The target is bacterial pyridoxal phosphate homeostasis protein: MSPSEAIAQRCREVLRRVPSGVTVVAATKGWTPDEVRQAIAAGIGHIGENYVQDAERKKGAVLEPATWHMIGRLQTNKVNRATRVFDWVQTIHSAELARRLSASCAAHGKELPVLLQVNIGREPHKGGVPPEEIPTLAREVRALPSLHLRGLMAIPPAGERPEDARPHFRAMRKLFAALRDEGFALDTLSMGMSADWEVAVEEGATMIRLGTLLFGPRSPG

The starting design is a 63-residue minibinder: SDDDLDEEELEEYYQYQFEQFIEKVREAAQEFRRQNGDGGDDEEFDEMIDKMFDEYEEEFFDY

In silico complex, binder last:
Amino acid sequence: MSPSEAIAQRCREVLRRVPSGVTVVAATKGWTPDEVRQAIAAGIGHIGENYVQDAERKKGAVLEPATWHMIGRLQTNKVNRATRVFDWVQTIHSAELARRLSASCAAHGKELPVLLQVNIGREPHKGGVPPEEIPTLAREVRALPSLHLRGLMAIPPAGERPEDARPHFRAMRKLFAALRDEGFALDTLSMGMSADWEVAVEEGATMIRLGTLLFGPRSPG
Amino acid sequence: SDDDLDEEELEEYYQYQFEQFIEKVREAAQEFRRQNGDGGDDEEFDEMIDKMFDEYEEEFFDY
């Protein structure tokens, strides 16, 4: 089986297994434009990139239609470039970043879906905002022109088993529900990756970010 | 007096100021594109937007 046939087969299998109401975002860090095209050709509609410069390069080479997501830390000096290349930003972690992104989108005549990244595991060196600060950030972001707050994103602490993430996914579901009860029009809960996406979906993920399940392991030989 | 604004009134004030700033950004972007067409230099455009934003932040957030 050729490498391209293997990617196509993995993508079709994943799309068959994932419930129809859950969006699959291909995490393409480290994969080539050709490999991204193979995933798109197999039915993947959403591409996630961690770095603005990589997204610029790949999107310039991948002409097939897809929705591009920023899923890595967005530095303020790259906001204008991100505005031009991404269709979603999942990693809002401060009101200051959100305000700069709002101005950039207004300048580009763009309306941008955004998610707030939650540091659900409370890991001091991890991205995102502590859960208790999220309601305040959500109110600040909802008020910004040109941004559309759609929900929350998390990358829980690594565990040995998929079930180790369940308490974090459940906490995310509760936070998401609390914001909706407060009147936020949220429809997106981005959580779950190759090792634990099934648990994440059980706990209410509407969007999952998959790398190795789509592209396979990176093997030296 | 102005110093007696409650928390909600203060939030409305800052929101209004940011919305006014955003309208200035939209106008500047439209003028930049009118003068430079579709092929305007992205770096020059980005510098203009960043300068406007930095001036706004300095006025209202003092770093």

On the target, helical residues A103, A106 and A107 form a nonpolar patch with loop residues L144 and P145, bordered by the basic R84, R99 and R100. Binder helix 1 lies against the patch, while helix 2 adds nonpolar contacts and presents acidic side chains to the arginines. Residues numbered 80 or above belong to the target, and all others named here to the binder. Every structure and outcome is a computed prediction, with nothing measured experimentally.

Round 1 combines F18Q and V25Y. Binder F18 rests against target R99, S102, L144 and P145, and V25 against A107. The variant ranks far worse than the starting design and cannot be placed reliably on the target. Glutamine may supply too little nonpolar surface, or tyrosine may crowd A107.

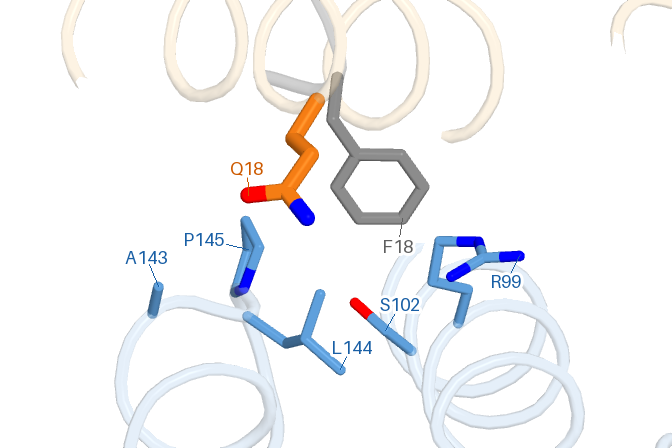
F18Q is overlaid on the earlier pose near target R99, S102, L144 and P145, with the old side chain gray, the new one orange and target residues blue. These views use one predicted model apiece and draw its polar contacts as dashes; the text goes by what most predictions agree on, which may be fewer bonds.

Round 2 replaces the same phenylalanine through F18K and adds I49M, at a helix 2 contact with target A107. The pair is predicted to be strongly deleterious, and no dependable binding mode emerges. Lysine would bring a positive charge near R99, a plausible cost, although methionine may also contribute.

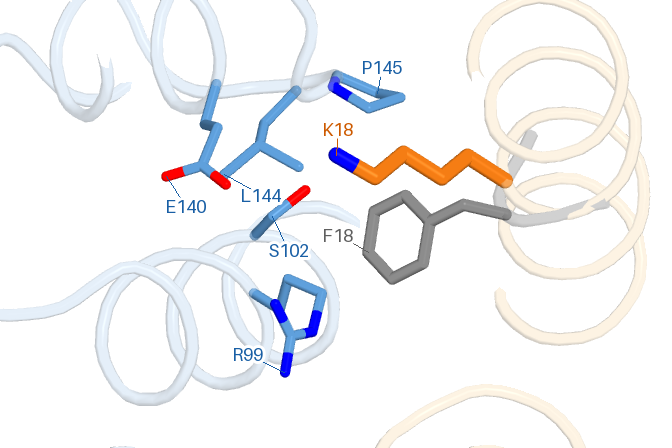
F18K is overlaid on the earlier pose beside target R99, S102, E140, L144 and P145.

In round 3, E19Q changes a residue that grazes target P145, and V25F changes the valine against A107. This design ranks far worse, with its placement uncertain. Both aromatic replacements of V25 accompany large losses, suggesting limited room, though neither is tested alone.

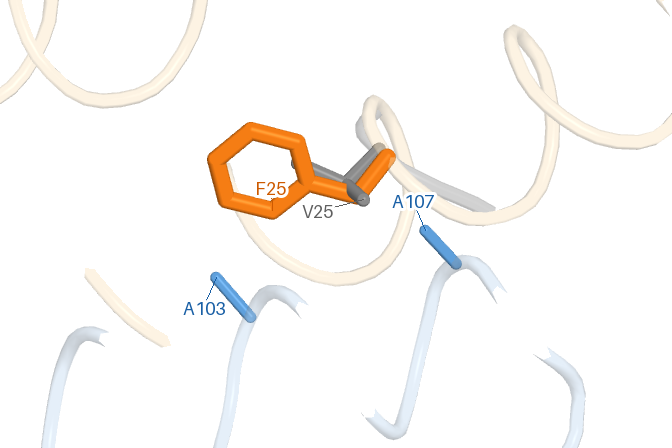
V25F is shown with target A103 and A107.

Round 4 introduces F53V and E57Q. Binder F53 lies along target R99 and R100, while E57 forms a salt bridge with R99. The ranking falls steeply, and the complex is no longer modelled with confidence. Loss of the ring's packing against the arginines, of the charge pair, or of both could be responsible.

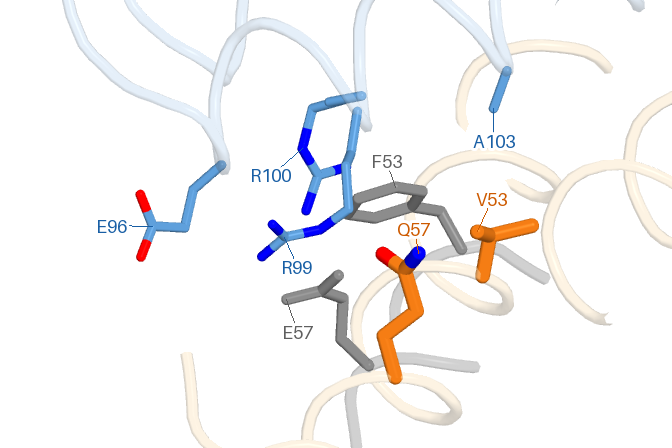
F53V and E57Q are superimposed on the earlier pose near target E96, R99, R100 and A103.

Round 5 tests E44A, at a helix 2 position without persistent target contact. The mutation is predicted to be beneficial, and the variant becomes the incumbent, the best design so far and the basis for subsequent mutations. A44 makes no lasting contact either, so the interface does not explain the gain. Alanine's high helix propensity may help.

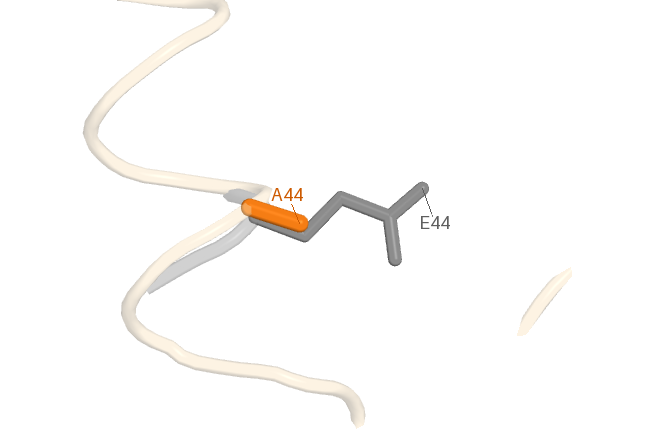
E44A is shown with no target residue close enough to draw.

Round 6 makes the mutation D46R, where the aspartate contacts target N80 and pairs with R84. The result ranks far worse than the incumbent and lacks a reliable bound arrangement. Reversing the charge probably turns attraction to R84 into repulsion.

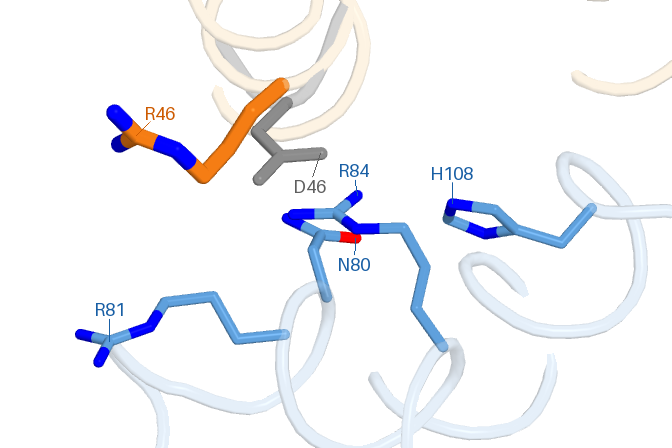
D46R is overlaid on the earlier pose among target N80, R81, R84 and H108.

Round 7 pairs D42N with D50L. Binder D42 forms a salt bridge with target R84, while D50 hydrogen-bonds to N80 and pairs with R100. Together the mutations are predicted to be deleterious. N42 stays against R84 without the charge pair, L50 only brushes N80 and R100, and binder F61 loses contact with R99. The lost polar interactions probably matter, but their separate costs are unknown.

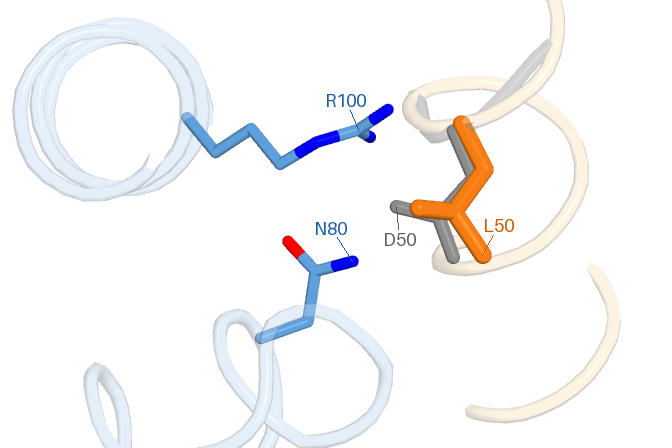
D50L is shown beside target N80 and R100.

In round 8, F61W enlarges a ring that rests on target R99. The change is predicted to be neutral and is not kept. Tryptophan maintains the contact, suggesting that either flat ring can lie against this arginine.

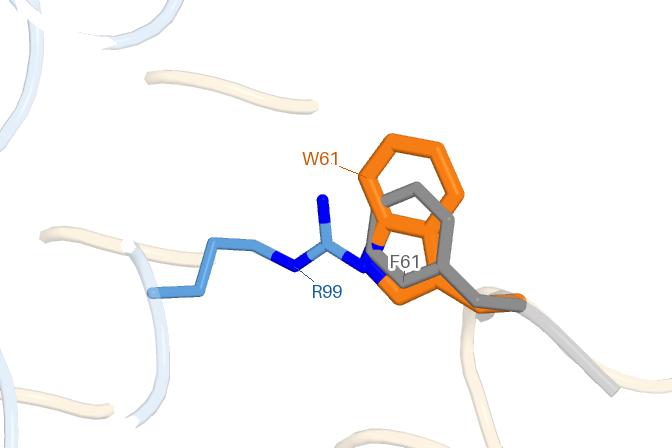
F61W is shown with target R99.

Round 9 examines E57D. The glutamate pairs with target R99 but also sits near the like-charged E96. The variant ranks worse. D57 has no sustained target contact, probably because aspartate, shorter by a methylene group, cannot carry the same charge as far as R99.

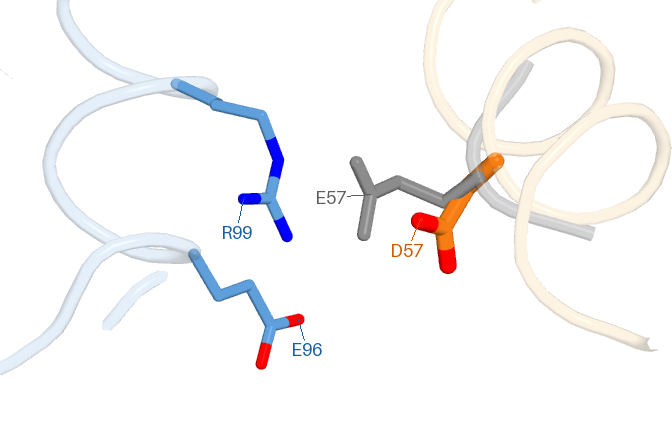
E57D appears alongside target E96 and R99.

Round 10 returns to the ring against target R99 with F61Y. This mutation is predicted to be deleterious. Tyrosine still lies on R99, so the contacts leave the cost of its added hydroxyl unexplained.

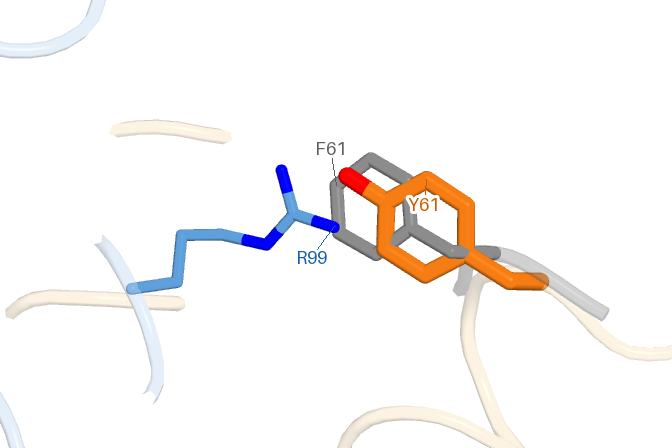
F61Y is shown beside target R99.

Round 11 applies F18W to the phenylalanine nestled among target R99, S102, L144 and P145. The design ranks far worse. W18 retains these contacts except for S102, and binder F61 separates from R99. The larger ring may fit poorly and shift the binder. Taken with the glutamine and lysine variants, this suggests that position 18 needs both nonpolar character and a particular size.

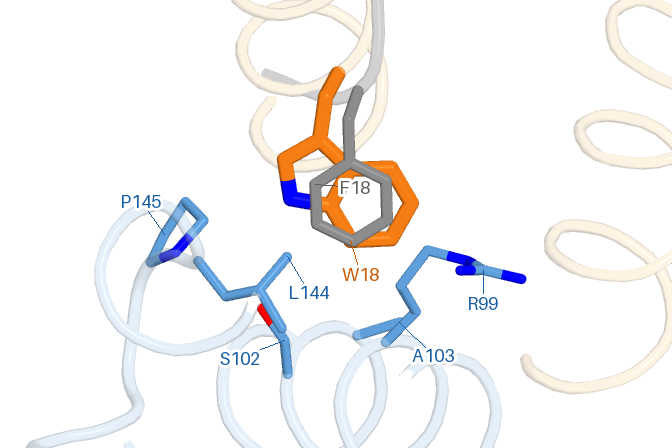
F18W is shown among target R99, S102, A103, L144 and P145.

In round 12, I22W replaces an isoleucine seated against target A103, A106 and P145. The predicted effect is strongly deleterious, leaving the binder without a well-defined position. The small alanines probably let the helices approach too closely to accommodate an indole ring.

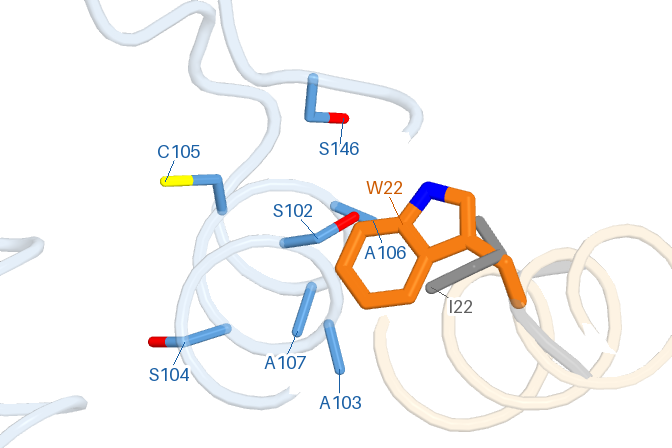
I22W is superimposed on the earlier pose near target S102, A103, A106, A107 and S146.

Round 13 combines Y14R and E19K in helix 1, where neither original residue consistently touches the target in the incumbent. The variant ranks better and becomes the new incumbent, retaining E44A. R14 makes no stable contact, and K19 only skims target A143 and P145. Reducing the binder's large negative charge may help, but the contacts offer little explanation, and neither mutation can be credited alone.

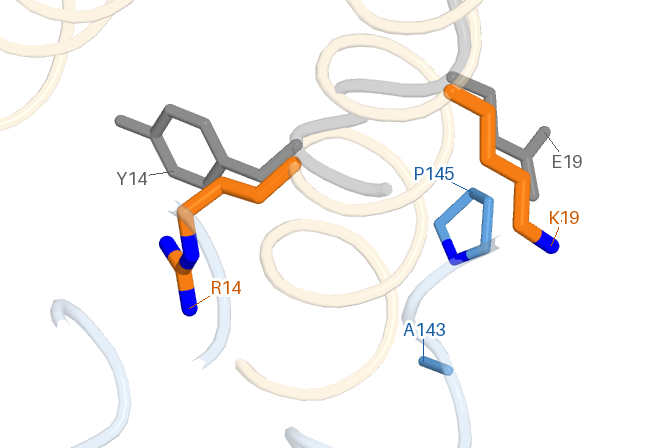
E19K and Y14R are shown with target A143 and P145.

Round 14 tests F61Y in this new background, where the phenylalanine still meets target R99. Here it is predicted to be neutral, and the incumbent stands. Y61 again preserves the contact, so its earlier penalty may depend on the surrounding sequence or reflect variation between predictions.

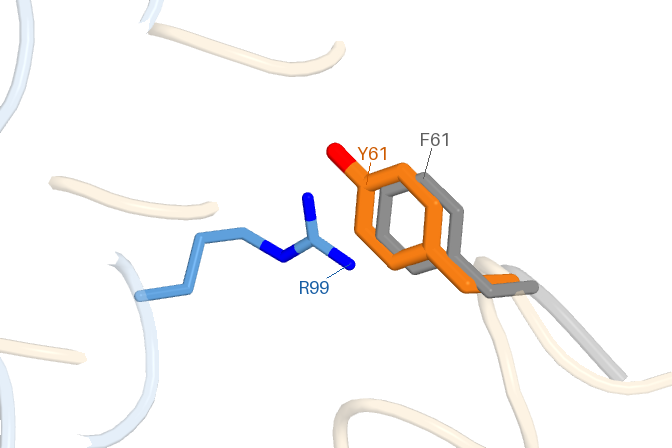
F61Y appears next to target R99.

Round 15 joins Q15I, at a contact with target A143, to E57R, at the glutamate paired with R99 near E96. The ranking is essentially unchanged, and neither mutation is retained. I15 still contacts A143, while R57 forms a salt bridge with E96 but approaches the like-charged R100. Elsewhere, binder F53 gains contact with E96 and D50 loses its bridge to R100. These changes may offset each other, with arginine finding a charged partner where the shorter aspartate finds none.

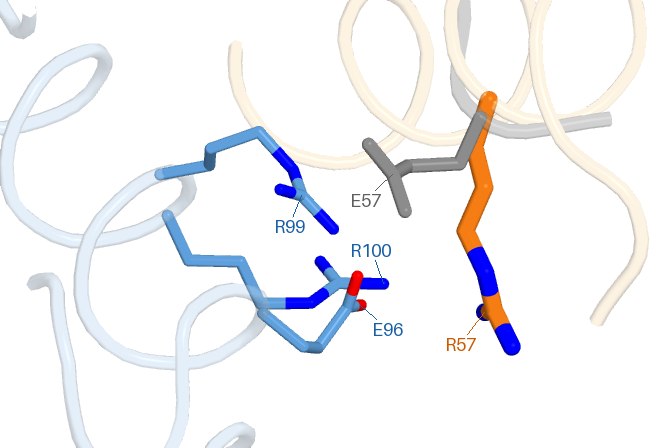
E57R is shown with target E96, R99 and R100.

Round 16 introduces D46S, at the aspartate engaging target N80 and R84, and F61L, at the ring on R99. The combination ranks worse and is discarded. S46 keeps the N80 contact and hydrogen-bonds to R84, whereas L61 scarcely reaches R99. Binder E57 switches its salt bridge from R99 to R100, and D50 loses its own to R100. A neutral hydrogen bond may substitute poorly for a charge pair, and leucine poorly for a ring.

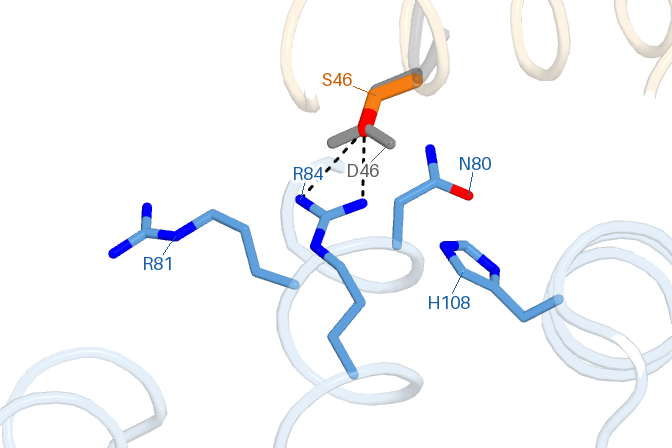
D46S is shown among target N80, R81, R84 and H108.

The best design overall is the round 13 incumbent, carrying Y14R, E19K and E44A: SDDDLDEEELEEYRQYQFKQFIEKVREAAQEFRRQNGDGGDDEAFDEMIDKMFDEYEEEFFDY

It ranks far better than the start and has a confidently predicted interface, although its mutations all lie outside the main contacts.

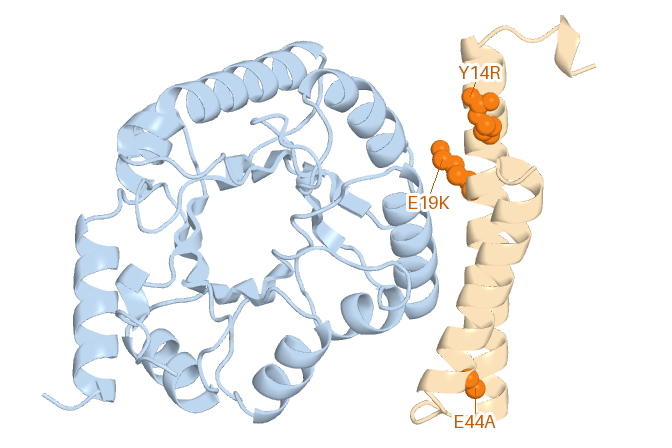
The whole final complex is shown with the target pale blue, the binder pale orange and the side chains of Y14R, E19K and E44A as orange spheres.

Against this target, the predictions favor a closely fitted nonpolar core: phenylalanine at binder position 18 against R99, S102, L144 and P145, isoleucine at 22 against A103 and A106, and probably a compact residue at 25 over A107. Along helix 2, they favor aspartate at 46 facing R84 and, at 57, a charged side chain long enough to reach a partner. Paired mutations also support keeping aspartates at 42 and 50, facing R84 and R100, and aromatic rings at 53 and 61 against R99, with position 61 accepting tryptophan as readily as phenylalanine. The changes to avoid are added bulk or polarity in the core, positive charge opposite R84, and removal of salt bridges without replacement. With those contacts preserved, the predictions favor fewer acidic residues away from the main interface, though the reason remains uncertain.